Biochemist: An arginine ringed by residues from both antibody chains marks this site on an HTH araC/xylS-type domain-containing protein from Marinomonas ushuaiensis.

The target is: MSLMSNWLDATENKEVDNIKPESRRVYQFRDLMASDEVLTMSLSGISNQLGMSSATLQRNAHEHLNMSVTQFLRIRRLELAKKALYQDGVSIIDAALLAGYNHSSNFTTAFKRQFGVSPTEAYRLSM

The starting Fv is: VH: EVKLVESGGGLVKPGGSLKLSCAASGFTFSDYWMSWVRQSPEKRLEWVAEVDPGGSGTYYPDTVTGRFTISRDNAKNILYLEMSSLRSEDTAMYYCTRGMNRGTPLFGFKYWGQGTLVTVSA VL: DILLTQSPASLSASVGETVTITCRASENIYVELAWYQQKQGKSPQLLVYNAAFLAEGVPSRFSGSGSDTQFSLKINTLQPEDFGTYYCQHNLELPDTFGGGTKLEIK

Structure prediction before any mutation:
Amino acid sequence: MSLMSNWLDATENKEVDNIKPESRRVYQFRDLMASDEVLTMSLSGISNQLGMSSATLQRNAHEHLNMSVTQFLRIRRLELAKKALYQDGVSIIDAALLAGYNHSSNFTTAFKRQFGVSPTEAYRLSM
Amino acid sequence: EVKLVESGGGLVKPGGSLKLSCAASGFTFSDYWMSWVRQSPEKRLEWVAEVDPGGSGTYYPDTVTGRFTISRDNAKNILYLEMSSLRSEDTAMYYCTRGMNRGTPLFGFKYWGQGTLVTVSA
Amino acid sequence: DILLTQSPASLSASVGETVTITCRASENIYVELAWYQQKQGKSPQLLVYNAAFLAEGVPSRFSGSGSDTQFSLKINTLQPEDFGTYYCQHNLELPDTFGGGTKLEIK
């Protein structure tokens, strides 16, 4: 189970039944961050959709994700790339592009740091 | 209170080896990524090693890859840095560091030891 | 590798003045920047993370700003304890690199 999935599941499930008006904005933040839509959005696009200043957006990310929006999205894109390697058999180069990396060496380091195995090792384990 | 205490620094000739230790207390050591950061005599800071909580994932910049090895003993709460093939440019104060939270140090390095001095000189 | 260029390299100011230190990144690092203060003879101390968030215990006279490639650290109403060297550092991806430092001397 990925770290990002655990993070989102734990935070989303605890407070839905007790949402106050100001907590509805937090719910909308969590919902957007968990969506597939967010993976193609800019930071300004996210701010605009949530009606949050940049400062407020990063405060919500700090408080509820324990990381910046940028790092959260990078991890989510790495999870997408891992899924593509394991399930769809894409090449490492294509997985790197899917995760938003121009160079496969940067992707390999980030992937190993996130998942504990290299993309090559992950591909071999899936076979 | 998080506390990091480095030791094992000293004077070594070029080509020599040295092993640094960092005693950690005040937190659950085995839950955290740990790092080494060094500061040259010219006061430049450089990250030089990182290890995951389990000890198997290790990472280095090109300047030290193949010469430095980070490791940890989670039973003793000690972080290590083994340095070999030492060069004069490795002369620095070596700091043991930890991030603010569990996970990689996405918020930078919150906790630093006092450092241990390594001098590489003929 | 991402290069961080700090300016000025050194700066003198009087107690009570406001100063601004800058850090420029060679490529977009979004908000993934930290600031450190190092007093003479001490280890660095984290001041700011994610460009603008103050670390616990840091006085509100410190503020960070900027994004992408241009960042600033502002110190309002300088106090005697603020002298030392200030470093920026990115944490977007490995290797995490530091700026060259800005030495702040209080007159």

Structural biologist: That is R113. All structures and binding effects here are predicted, not measured. Numbering is sequential along each chain; antibody residues are labelled VH or VL, and the rest are the target's.

Biochemist: VH Y59 lies against K112 and R113, hydrogen-bonding to their backbone, while VL F53 covers Q58, R59 and H62. What does VH Y59R + VL F53E do to complex formation?

Structural biologist: It is predicted to be strongly disfavoured, with no reliable pose. Replacing two rings with charges probably sacrifices packing.

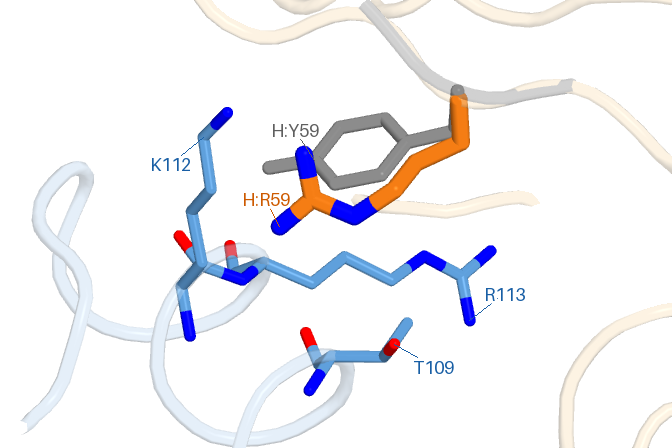
VH Y59R is overlaid on the earlier pose, with the old side chain gray, the new one orange, and target T109, K112 and R113 blue. Each close-up shows one of several predicted models, with close polar atoms joined by dashes; only those that persist from model to model count as bonds in the text.

Biochemist: VH E50 forms a salt bridge with R113, and VH F107 touches N66 and M67. Does VH E50Y + VH F107G strengthen or weaken binding?

Structural biologist: It is predicted to weaken it greatly. The placement is uncertain, but losing either the arginine's countercharge or the ring against M67 could be responsible.

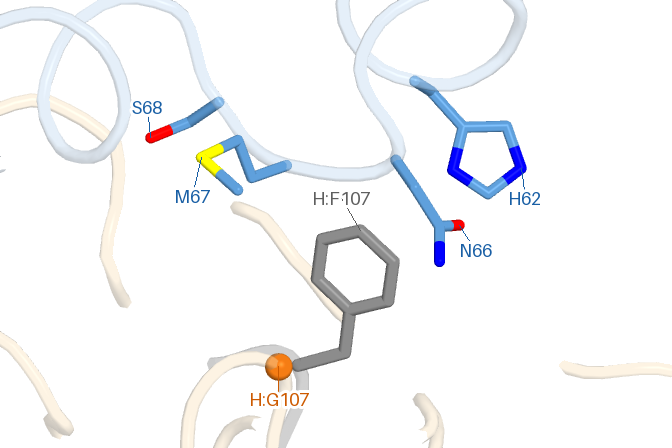
VH F107G is overlaid on the earlier pose beside target N66 and M67.

Biochemist: Does VL F53R + VL L94F damage binding? It replaces the ring over R59 and a leucine against R113.

Structural biologist: It does; predicted binding suffers badly, and no dependable pose emerges. R59 may repel the new arginine, or phenylalanine may crowd R113.

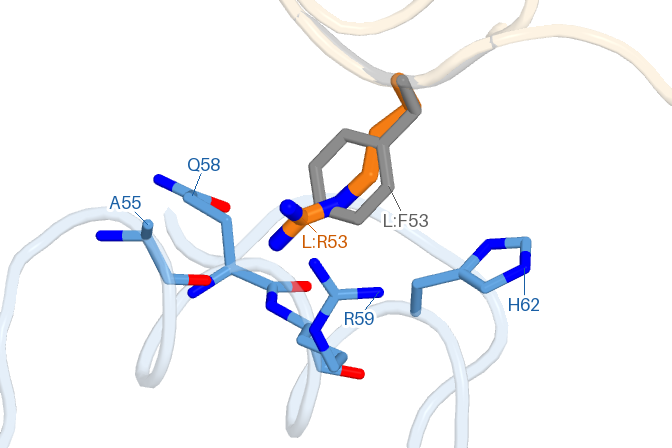
VL F53R is overlaid on the earlier pose near target Q58, R59 and H62.

Biochemist: Predict the outcome of VH F107Y + VL V31T. The phenylalanine meets N66 and M67, and the valine meets Q58.

Structural biologist: Complex formation is predicted to be heavily disfavoured, leaving the contacts unclear. Both mutations add a hydroxyl, which may be costly to bury.

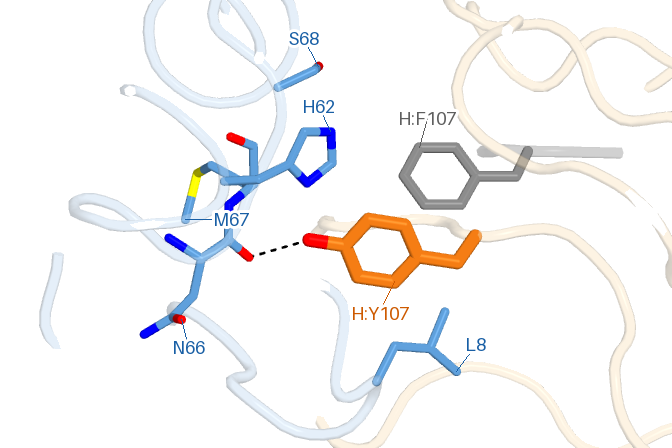
VH F107Y is shown with target H62, N66 and M67.

Biochemist: VL Y30 rests on L43 and T70, while framework residue VL Y49 touches and hydrogen-bonds to H62. Is VL Y30M + VL Y49I stronger or weaker?

Structural biologist: Much weaker, by prediction, with no trustworthy pose. Neither replacement is aromatic, and isoleucine cannot supply that hydrogen bond; either loss might matter.

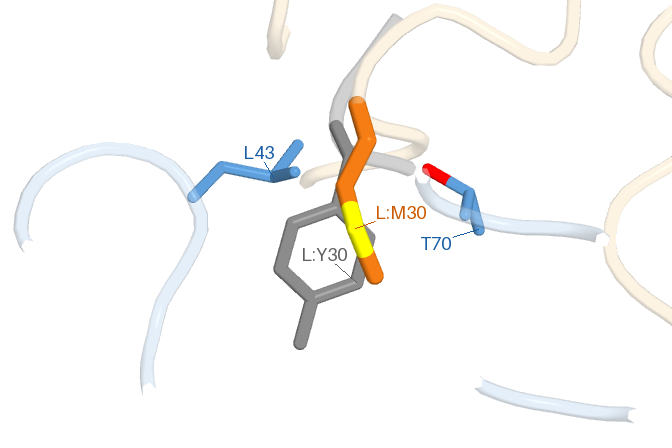
VL Y30M is shown with target L43 and T70.

Biochemist: Assess whether VH F107K + VL F53Y damages binding. Those rings lie against M67 and H62, respectively.

Structural biologist: It does; modelled binding suffers severely. Without a credible pose, I can only suggest that lysine suits the methionine surface poorly, or that tyrosine's hydroxyl doesn't fit.

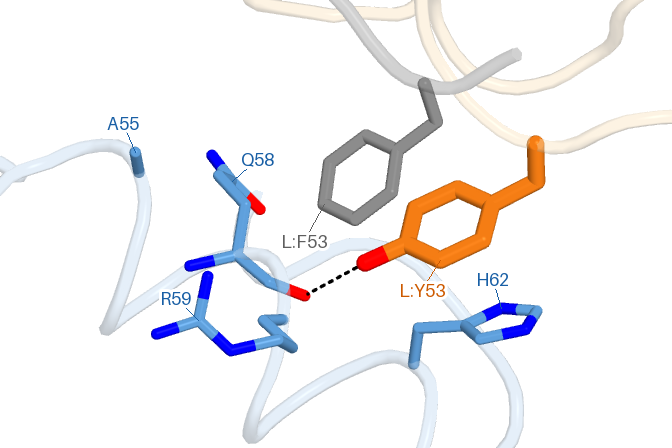
VL F53Y is shown with target Q58, R59 and H62.

Biochemist: VH Y59 and VL L94 both touch R113. How does VH Y59Q + VL L94N affect complex formation?

Structural biologist: It is predicted to be sharply disfavoured, and the mutant cannot be placed reliably. Polar amides probably cover the arginine's hydrocarbon stem less well.

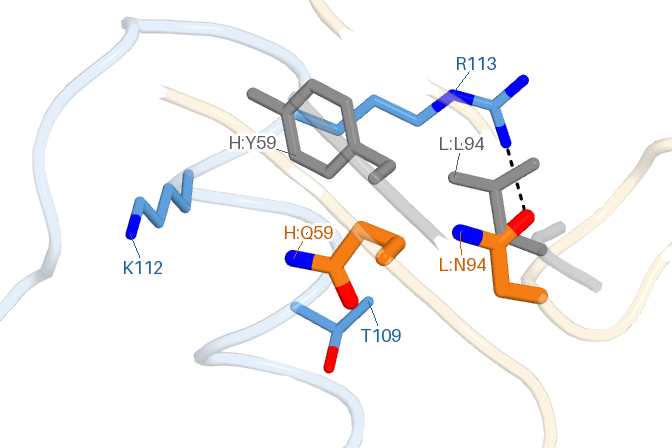
VH Y59Q + VL L94N is shown with target T109, K112 and R113.

Biochemist: VH W33 also flanks R113, and VL Y30 contacts L43 and T70. Does VH W33F + VL Y30H strengthen or weaken binding?

Structural biologist: It is predicted to strengthen it, so this mutant replaces the start as the running best. Both smaller rings keep their partners, while VL L92 stops packing against R74 and VL E93 loses its salt bridge to it. The contacts don't explain the gain.

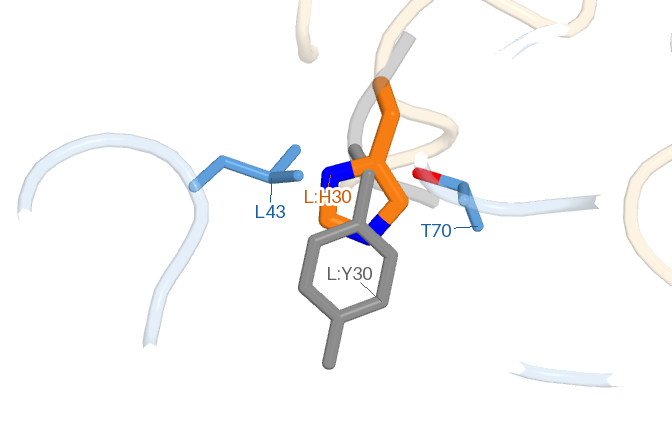
VL Y30H is shown with target L43 and T70.

Biochemist: On that background, does VH E50G + VH L106N damage binding? The glutamate pairs with R113; the leucine touches Q71 and hydrogen-bonds to it through its own backbone.

Structural biologist: It does; predicted binding falls steeply, with no convincing pose. Removing the salt bridge is again a plausible cause, though lost leucine packing could contribute.

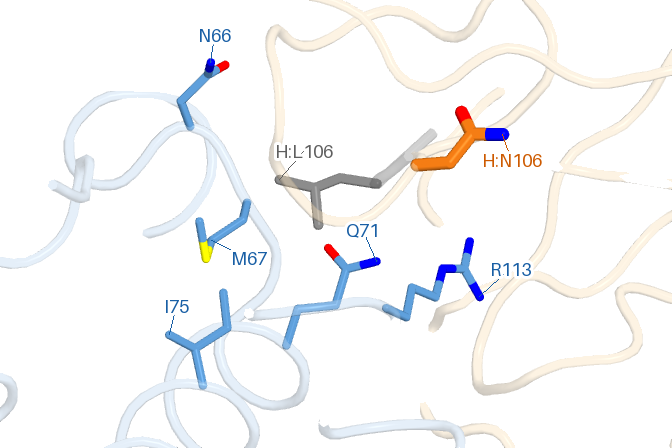
VH L106N is shown with target M67, Q71 and R113.

Biochemist: Predict the outcome of VH Y59F + VL D96G. The tyrosine now touches T109 and R113 and hydrogen-bonds to the latter's backbone; the aspartate has no lasting target contact.

Structural biologist: Complex formation is predicted to be favoured, and both mutations join the running best. VH F59 lies against T109, K112 and R113, and the VL N91 backbone regains a hydrogen bond to Q71. The hydroxyl seems dispensable, but the gain could also come from glycine relaxing its loop.

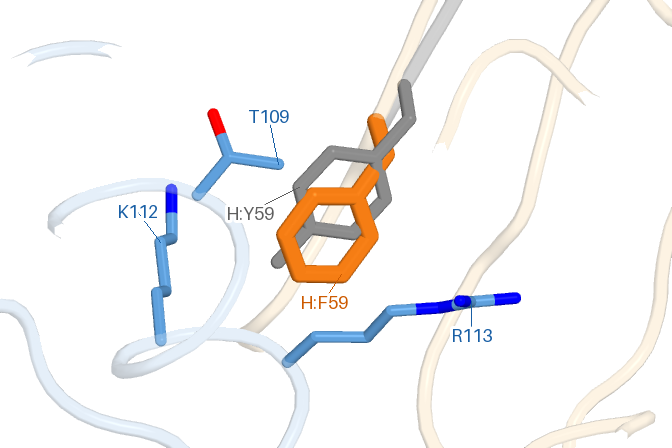
VH Y59F is shown with target T109, K112 and R113.

Biochemist: VH L106 now meets M67 and Q71, and VL Y49 leans on H62. Is VH L106F + VL Y49S stronger or weaker?

Structural biologist: It is predicted to be far weaker than the running best, with its placement unresolved. Phenylalanine may be too bulky there, or serine too small to cover H62.

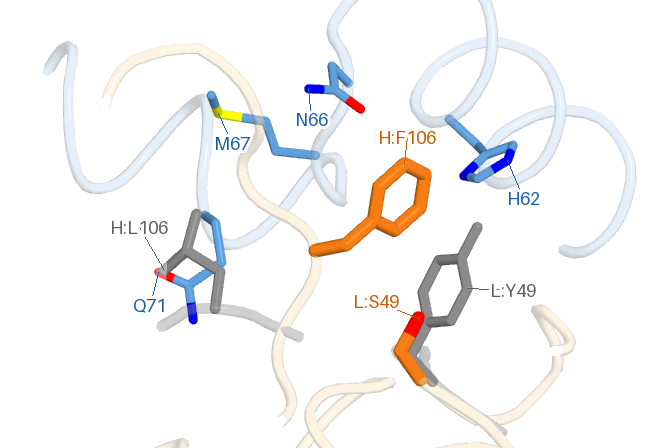
VH L106F + VL Y49S is overlaid on the earlier pose near target H62, M67 and Q71.

Biochemist: Does VH F59S + VH N101A damage binding? The ring spans T109, K112 and R113, while the asparagine has no consistent target partner.

Structural biologist: It does; computed binding suffers. Neither new residue holds a target contact, and the pose shifts. VH R102 now touches Q114 and hydrogen-bonds to the K112 and R113 backbone, but VH T104 leaves R113, VH L106 leaves Q71, and VL H30 leaves L43. The ring probably helps hold the antibody in position.

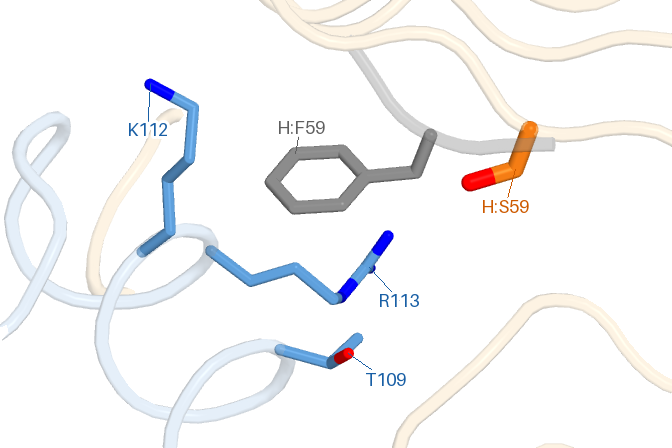
VH F59S is shown with target T109, K112 and R113.

Biochemist: In the running best, VL F53 covers R59 and H62, and the VL N91 backbone bonds to Q71. What about complex formation with VL F53L + VL N91A?

Structural biologist: It is predicted to be strongly disfavoured. Leucine reaches Q58 and R59 but misses H62, alanine only grazes Q71, and VL H30 loses L43. Loosening at either H62 or Q71 could account for it.

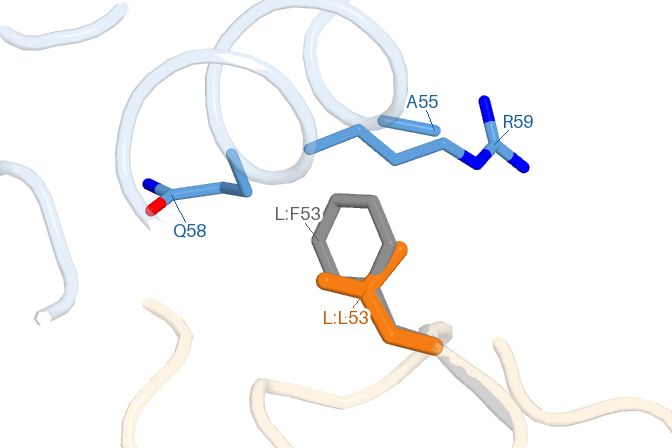
VL F53L is shown near target Q58 and R59, with the old binder overlaid on the new pose.

Biochemist: VH P105 just brushes R113, and the VL L92 backbone hydrogen-bonds to R74. Does VH P105A + VL L92S strengthen or weaken binding?

Structural biologist: It is predicted to weaken it greatly, leaving no reliable pose. Side-chain contacts explain little here; perhaps these residues maintain the shapes of their loops.

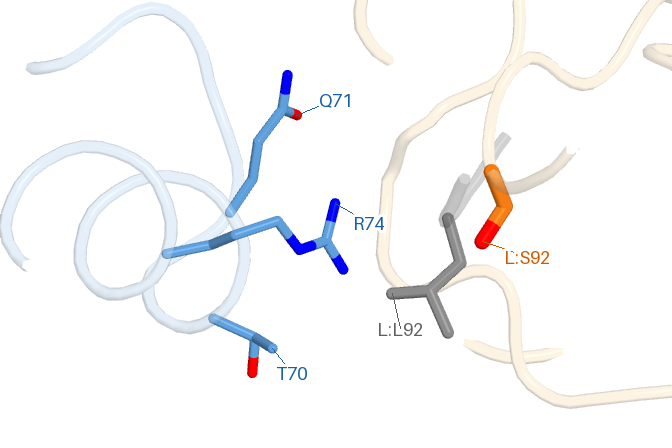
VL L92S is shown with target T70, Q71 and R74.

Biochemist: Assess whether VH T104D + VL E32R damages binding. The threonine touches R113, and the glutamate hydrogen-bonds to S68 and Q71.

Structural biologist: It does; predicted binding suffers badly, and the new contacts are uncertain. Arginine cannot accept hydrogen bonds as glutamate does, which may outweigh any attraction between aspartate and R113.

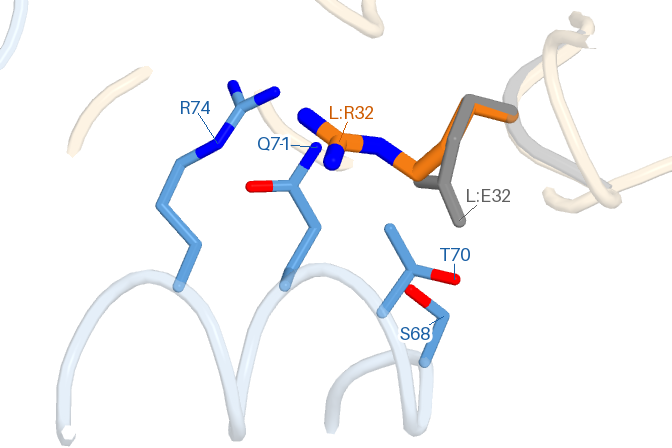
VL E32R is overlaid on the earlier pose near target S68, Q71 and R74.

Biochemist: Which design is best overall?

Structural biologist: The one carrying VH W33F + VH Y59F + VL Y30H + VL D96G. It is predicted to bind far better than the start, with moderate confidence in the interface.

Its sequence is: VH: EVKLVESGGGLVKPGGSLKLSCAASGFTFSDYFMSWVRQSPEKRLEWVAEVDPGGSGTFYPDTVTGRFTISRDNAKNILYLEMSSLRSEDTAMYYCTRGMNRGTPLFGFKYWGQGTLVTVSA VL: DILLTQSPASLSASVGETVTITCRASENIHVELAWYQQKQGKSPQLLVYNAAFLAEGVPSRFSGSGSDTQFSLKINTLQPEDFGTYYCQHNLELPGTFGGGTKLEIK

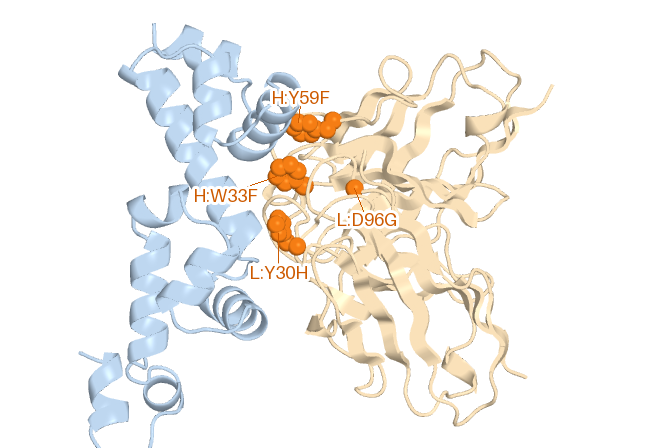
The final complex has the target in pale blue and the antibody in pale orange, with side chains that differ from the start as orange spheres.

Biochemist: So what does this target want from a binder?

Structural biologist: The predictions favour enclosing R113, with a countercharge at VH E50, rings at VH F33 and VH F59, and packing from VH T104 and VL L94. They favour hydrophobic VH L106 and VH F107 against M67, aromatic VL Y49 and VL F53 around H62, and a ring such as VL H30 over L43 and T70. Hydrogen bonds run from acidic VL E32 to S68 and Q71, and from the VL N91 and VL L92 backbone to Q71 and R74.

They argue against removing those two acids, replacing interface rings with non-aromatic residues, or making the hydrophobic contacts more polar, even by a hydroxyl. Because the mutations come in pairs, each preference at a single position remains an inference.